# Antibody designs against a phosphopantetheine attachment site

The target is a phosphopantetheine attachment site from Eubacteriales.

Target sequence: MEIKQVILKILSSNTEIGEKIHNIKEDESLLDYGMDSLQMMRTVVEIEKALDFKFCDEDLLTANFTSIGSILASVKSVLSDTENN

Starting antibody Fv, numbered sequentially along each chain: VH: QVQLQQPGAELVKPGASVKMSCKASGYTFTLNYMTWVKQRPGQGLEWIGDIYADDGKTNYNEKFKSKATLTVDTSSSTAYMQLRSLTSEDSAVYYCARTIYYGPEYGYAMIYWGQGTSVTVSS VL: DIVLTQSPVSLAVSLGQRATISCRASESLLSGDFNLLYWYQQKPGQAPKLLIYRASRLRSGIPARFSGSGSRTDFTLTIHPVEADDVATYYCQQSYKFPFTFGGGTKLEIK

Predicted starting complex, target first:
């Protein structure tokens, strides 16, 4: 299962968006589909668990987690980092 | 608090089959692979295969394809390995390991291992 | 199959000194920008524990005295300073192509 599919499953399970996530474009705001700040933080925690890493403080900007595309880019940035956070 | 519960030991007769379990808790079972690894006494580790917990799709080491069958029960968050036609060469510790596949660029890591099931094939 | 050859088979190191463990692959493990080589620690009577992803990325929660380096076919696990808790066998593992394979292991002891 690729990283994007893990993210989609986590969003489906941890937000009010549910299965509608499969019909949302990567650049669309998840806030427009009902994700609130609590659901966003739950999503962050579940991603960290599922992929075995921690976001650093500078990665935890709201803008980094408001779309499928921005979440995916944030995850790939952490995985590409050669230094531990 | 990830846990992978494996039975500690299985004593089996040559020619028989054994089915061992790996019960997962503390994480979302269907997001990850479960990997099975063999370790004979005083020897290294051999990758047997893996199973994706969501859809049950498997990858096997060819060496083990006729020996091992991997399955999952998602309702109980349990992975199983059945070994058939047992011989003394199958006496080993068998680990299950929670495994993340990050894709072809970032790889595949066995991030948490059960404590293993010691299989003894009595001759 | 990709063969991973570890050396030495065993070593004894004094507390506070440096331990160096080598893993050589029979073919390059580089996939894009990353070497798909992993390091595990197995203490006596215990299951293996992942230390390092992709040759050099230390797993969260693993002490910084563990480090990995190398590229393509030649990889090194370094432990500095060695502590009593580090008595274990260390394995490299590749996830570059099926079947995934492990090195033969390197046993670290305190002398």
């Amino acid at each position: 299962m690729e990283i994007k599919q893990v993210i989609l499953k986590i969003l489906s399970s941890n937000t009010e968006i549910g299965e509608k996530i499969h019909n949302i474009k990567e650049d669309e705001s998840l806030l427009d589909y009902g994700m609130d700040s609590l659901q966003m933080m739950r999503t962050v925690v579940e991603i960290e668990k599922a992929l075995d890493f921690k976001f650093c403080d500078e990665d935890l900007l709201t803008a980094n987690f408001t779309s499928i595309g921005s979440i995916l880019a944030s995850v790939k940035s952490v995985l590409s980092d050669t230094e531990n956070n | 608090q990830v846990q992978l519960q494996q039975p500690g030991a299985e004593l089996v007769k040559p020619g028989a089959s054994v089915k061992m379990s790996c019960k997962a808790s503390g994480y979302t079972f269907t997001l990850n692979y479960m990997t099975w690894v063999k370790q004979r006494p005083g020897q290294g580790l051999e990758w047997i295969g893996d199973i994706y917990a969501d859809d049950g799709k498997t990858n096997y080491n060819e060496k083990f394809k006729s020996k091992a069958t991997l399955t999952v029960d998602t309702s109980s968050s349990t992975a199983y390995m059945q070994l058939r036609s047992l011989t003394s060469e199958d006496s080993a510790v068998y680990y299950c390991a929670r495994t993340i596949y990050y894709g072809p660029e970032y790889g595949y890591a066995m991030i948490y291992w059960g404590q293993g099931t010691s299989v003894t094939v009595s001759s | 199959d990709i063969v991973l050859t570890q050396s030495p088979v065993s070593l004894a190191v004094s507390l506070g000194q440096r331990a160096t463990i080598s893993c050589r692959a029979s073919e390059s493990l580089l996939s894009g920008d990353f070497n798909l080589l992993y390091w595990y620690q197995q203490k006596p009577g215990q299951a293996p524990k992942l230390l390092i992803y992709r040759a050099s990325r230390l797993r969260s929660g693993i002490p910084a005295r563990f480090s990995g380096s190398g590229s393509r076919t030649d990889f090194t696990l370094t432990i500095h300073p060695v502590e009593a808790d580090d008595v274990a066998t260390y394995y490299c593992q590749q996830s570059y192509k099926f079947p995934f394979t492990f090195g033969g292991g390197t046993k670290l002891e305190i002398k």

Every structure and binding outcome here comes from computational prediction, and none has been measured.

## Heavy Y102->F and light F34->N

We begin with changes to heavy Y102, which rests against target L51 and L79 and hydrogen bonds to the L51 backbone, and light F34, which lies against target S80. The calculation disfavors the pair, so the starting design remains our baseline. F102 keeps the packing and adds target I3 but cannot make the hydrogen bond, while N34 has no lasting contact. Either loss could be responsible.

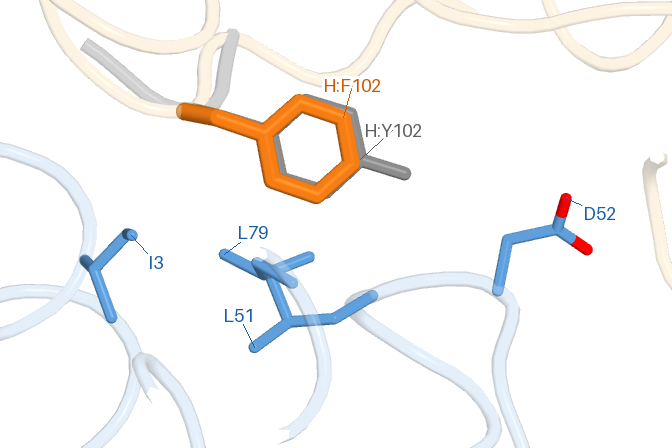
Heavy Y102->F beside target I3, L51, D52 and L79, with the old side chain gray, the new one orange and target residues blue. Dashes in these pictures mark polar contacts in a single prediction; the discussion ignores those that don't recur across predictions.

## Heavy I100->V

Heavy I100, in CDR-H3, sits against target L51 and D52. Trimming it to valine is computed to be favorable, and this becomes the baseline. V100 touches only L51, while heavy L31 gains target A50. The smaller side chain may let neighboring loops settle closer.

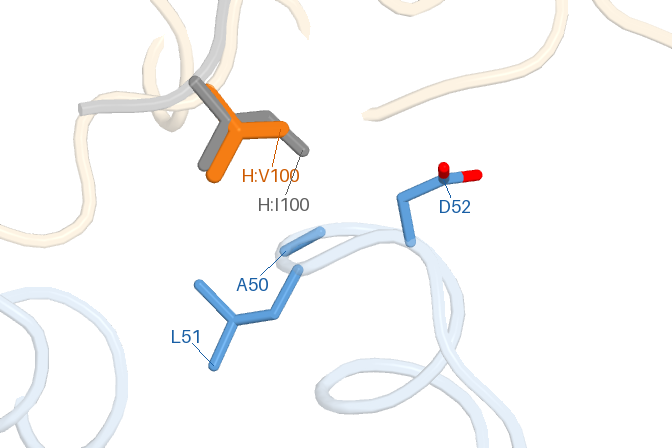
Heavy I100->V with target A50, L51 and D52.

## Heavy Y102->F and light L58->T

Heavy Y102 now contacts target I3 as well as L51 and L79, and light L58 grazes target N84 and N85. This design is inferior by the score. F102 loses I3 and the backbone hydrogen bond, T58 only brushes N84, and light R57 releases the target D81 backbone. Both phenylalanine designs suggest that the hydroxyl matters, though neither isolates it.

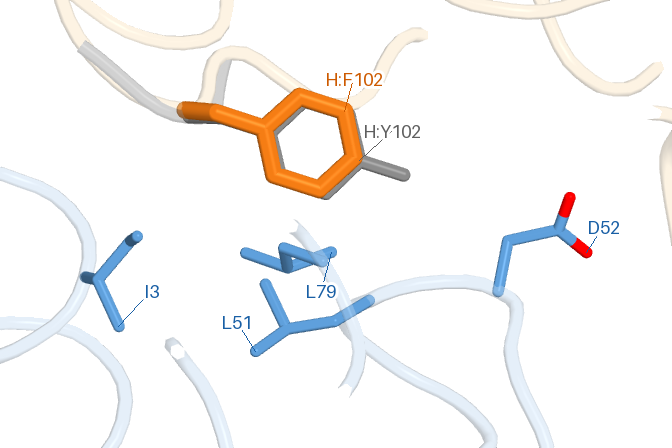
Heavy Y102->F with target I3, L51, D52 and L79.

## Light R54->Y

Light R54, in CDR-L2, hydrogen bonds to the backbone of target L79, at a helix end. Tyrosine is strongly disfavored by the calculation. No reliable pose emerges, so we can only guess that a rigid ring fits poorly where a flexible chain did.

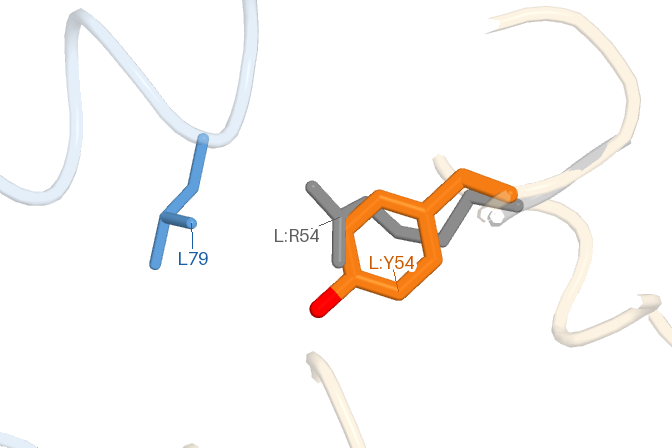
Light R54->Y, laid onto the baseline's pose, with target L79.

## Heavy Y52->D

In CDR-H2, heavy Y52 leans on target M1 and hydrogen bonds to target K9. The calculation favors aspartate, which we carry forward. Heavy D52 hydrogen bonds to the M1 backbone, heavy D54 now meets M1, and heavy L31 reaches target V6, although heavy Y102 and Y106 lose target I3. A short acidic side chain plausibly suits the positively charged amino terminus.

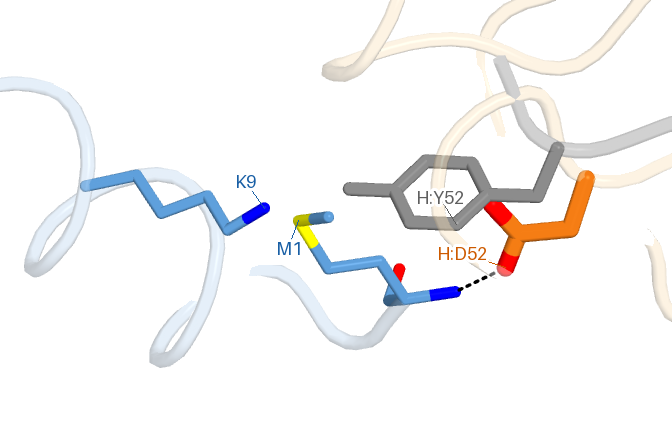
Heavy Y52->D with target M1 and K9.

## Heavy T30->S and light R59->I

Heavy T30 skims target M1, and light R59 forms a salt bridge with target D52. Together these changes are computed to be unfavorable. S30 still skims M1, but I59 finds no steady partner. Light Y53 also loses its bond to the target D52 backbone, and light R57 leaves target V78. Disruption of this wider patch may be the cost.

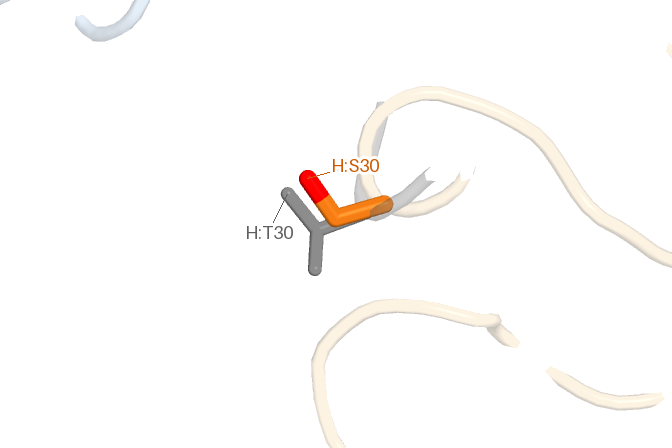
Heavy T30->S, with no target residue near enough to draw.

## Heavy Y102->D and light Y53->M

Heavy Y102 holds target L51 and L79, while light Y53, a framework residue, hydrogen bonds to the side chain and backbone of target D52. By the score, the result is far inferior, and its pose is uncertain. Placing a charge against leucines could hurt, as could removing the light Y53 hydroxyl.

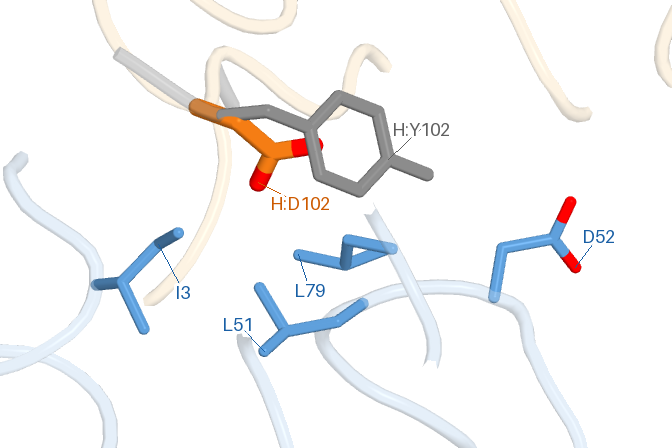
Heavy Y102->D with target I3, L51, D52 and L79.

## Heavy N32->F and light Y53->N

Heavy N32 hydrogen bonds to the target A50 backbone, and light Y53 again starts out bonded to target D52. This combination is computed to be highly unfavorable, with no dependable pose. Phenylalanine cannot make that side-chain hydrogen bond and asparagine lacks tyrosine's reach, but we cannot apportion the damage.

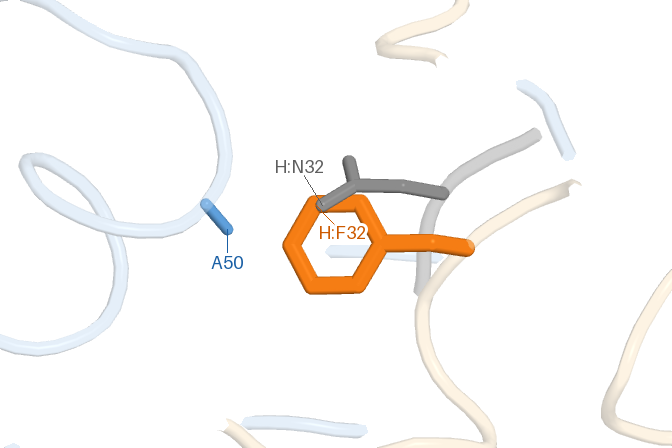
Heavy N32->F with target A50.

## Heavy A109->R and light R54->M

Heavy A109 has no persistent target contact, and light R54 bonds to the target L79 backbone. The design is superior by the score, and both changes enter the baseline. R109 just reaches target D52, and M54 brushes L79. Heavy Y102 regains target I3, while heavy Y106 loses its bond to target S80 and light Y53 its bond to the target D52 backbone. Positive charge near that aspartate may help, and flexible methionine may fit where tyrosine did not, but neither change is tested alone.

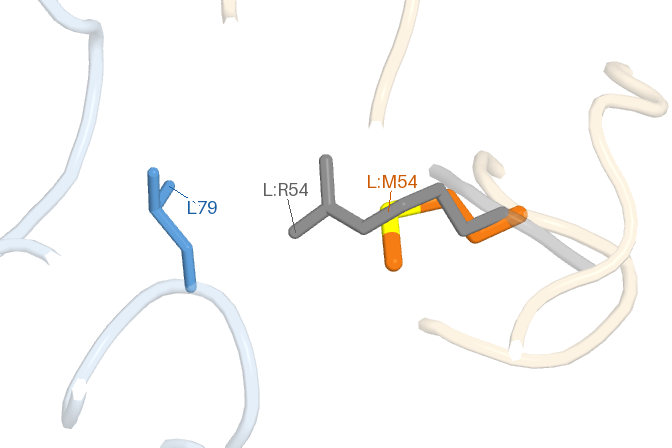
Light R54->M with target L79.

## Heavy I111->H

Heavy I111 presses against target D52. Histidine is disfavored by the calculation. It keeps that contact and adds a hydrogen bond, but the light R59 salt bridge disappears. The ring may disturb the arrangement around the aspartate more than its new bond repays.

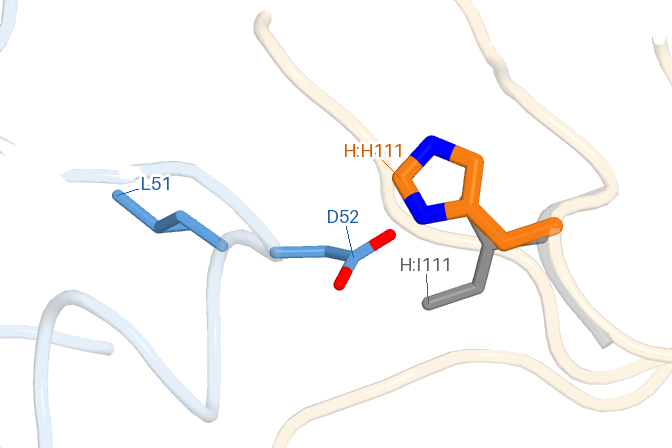
Heavy I111->H with target L51 and D52.

## Light R59->N

Now the change falls on light R59 alone, the salt-bridge partner of target D52. The score is essentially unchanged, and the baseline keeps arginine. N59 only grazes the aspartate, so the bridge appears dispensable here, perhaps because heavy R109 supplies nearby positive charge.

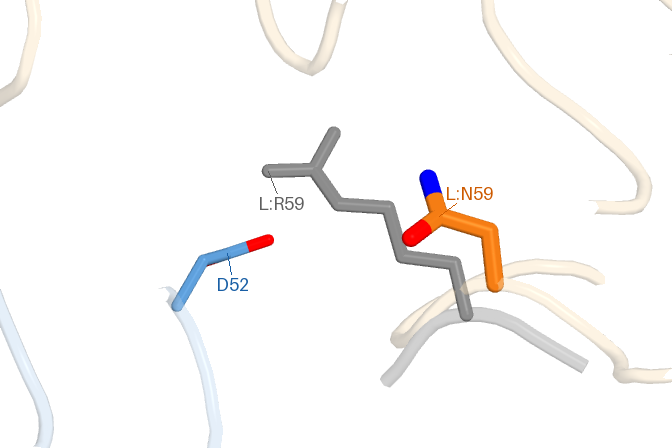
Light R59->N with target D52.

## Light Y53->W

In the current baseline, light Y53 makes only glancing contact with target N84. Tryptophan proves inferior by the score. Yet W53 packs against target L79, and heavy T30, Y106 and R109 all gain hydrogen bonds. These contacts do not explain the outcome.

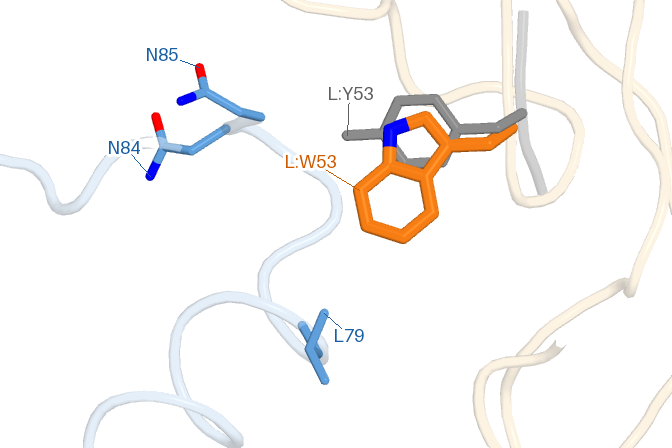
Light Y53->W with target L79, N84 and N85.

## Heavy Y33->L

Heavy Y33, in CDR-H1, hydrogen bonds to the target M1 backbone. The calculation disfavors leucine. L33 makes no stable contact, heavy L31 loses target V6, and heavy D54 loses M1. Despite some gains elsewhere, the tyrosine seems to help position the target's amino terminus.

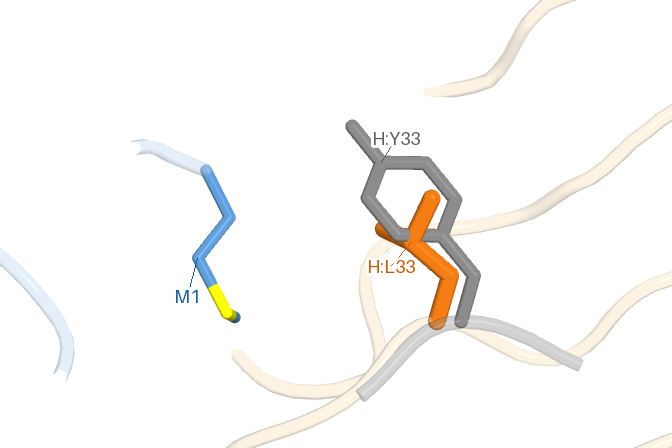
Heavy Y33->L with target M1.

## Heavy V100->L and heavy I111->D

Heavy V100 rests on target L51, and heavy I111 on target D52. The pair is computed to be strongly unfavorable. L100 still touches L51, but D111 puts negative charge beside the target's aspartate. The pose shifts, and heavy Y33 and D52 both let go of the target M1 backbone. Repulsion is a likely cause, and extra bulk at heavy 100 may contribute.

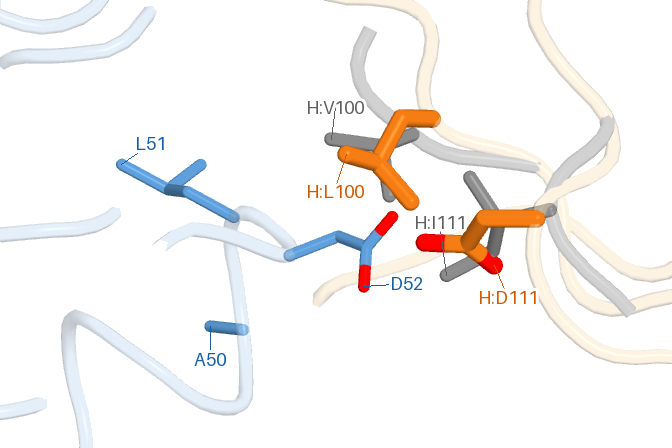
Heavy V100->L and I111->D with target A50, L51 and D52.

## Heavy D52->T

Heavy D52 hydrogen bonds to the target M1 backbone. By the score, threonine is inferior. T52 hardly reaches M1, and heavy L31 again loses target V6. Aspartate's advantage over tyrosine therefore seems to involve its carboxylate as well as its small size.

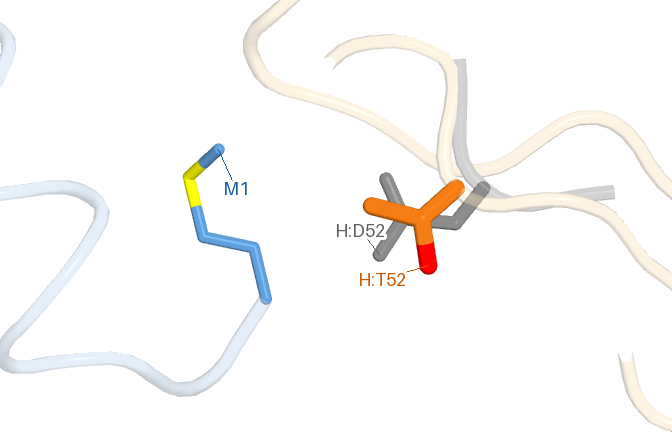
Heavy D52->T with target M1.

## Heavy Y101->S

Heavy Y101 lightly touches target M1, E2 and I3. Serine is heavily disfavored by the calculation. S101 brushes only M1, and heavy T30 gains a bond to target K9. Such modest differences do not account for the drop, though the ring might support the shape of CDR-H3.

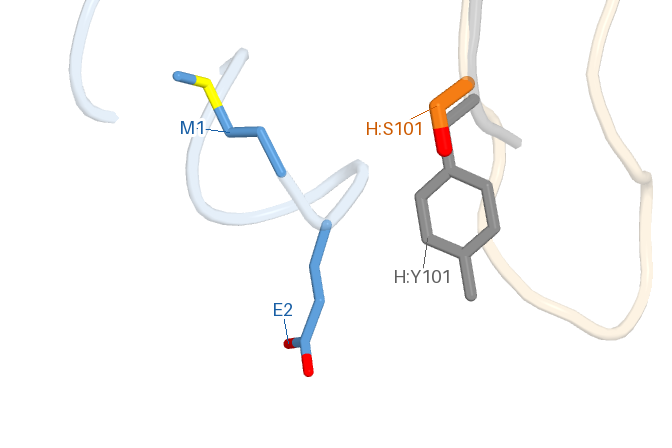
Heavy Y101->S with target M1 and E2.

## The resulting design

The best design overall carries heavy Y52->D, I100->V and A109->R, plus light R54->M. It is far superior to the start by the score, and its interface is predicted with confidence.

Final sequence: VH: QVQLQQPGAELVKPGASVKMSCKASGYTFTLNYMTWVKQRPGQGLEWIGDIDADDGKTNYNEKFKSKATLTVDTSSSTAYMQLRSLTSEDSAVYYCARTVYYGPEYGYRMIYWGQGTSVTVSS VL: DIVLTQSPVSLAVSLGQRATISCRASESLLSGDFNLLYWYQQKPGQAPKLLIYMASRLRSGIPARFSGSGSRTDFTLTIHPVEADDVATYYCQQSYKFPFTFGGGTKLEIK

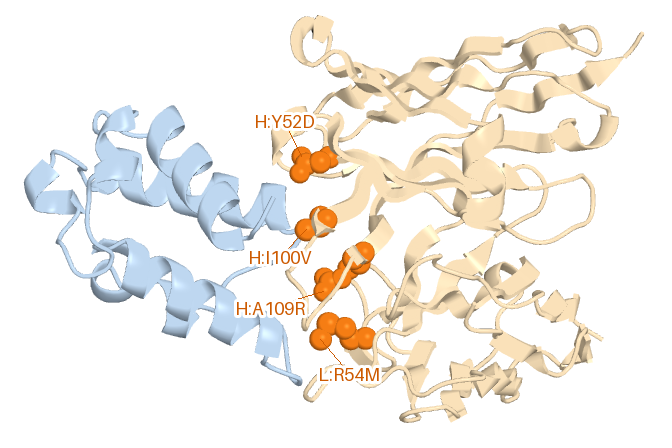
The whole final complex, with the target pale blue, the binder pale orange and side chains that differ from the start as orange spheres.

## What this target wants

The predictions favor hydrophobic cover on the target's helices: heavy L31 on V6, K9, I10 and A50, a compact valine at heavy 100 on L51, and heavy Y102 across I3, L51 and L79. Heavy Y106 and light F34 extend that cover to target L79 and S80.

They also favor polar partners for exposed backbone. Heavy Y33 and D52 hold target M1, while heavy R98, N32 and Y102 bond to target K49, A50 and L51, and light R57 to target L79 and D81. Heavy D54 pairs with target K9. Around target D52, the preferred arrangement is isoleucine at heavy 111 with positive charge nearby, although the light R59 salt bridge appears optional.

The calculations argue against histidine or, probably, an acid at heavy 111, tyrosine at light 54, and giving up the M1 backbone bonds. They also favor keeping heavy Y101 and light Y53, whose sparse contacts understate their predicted value.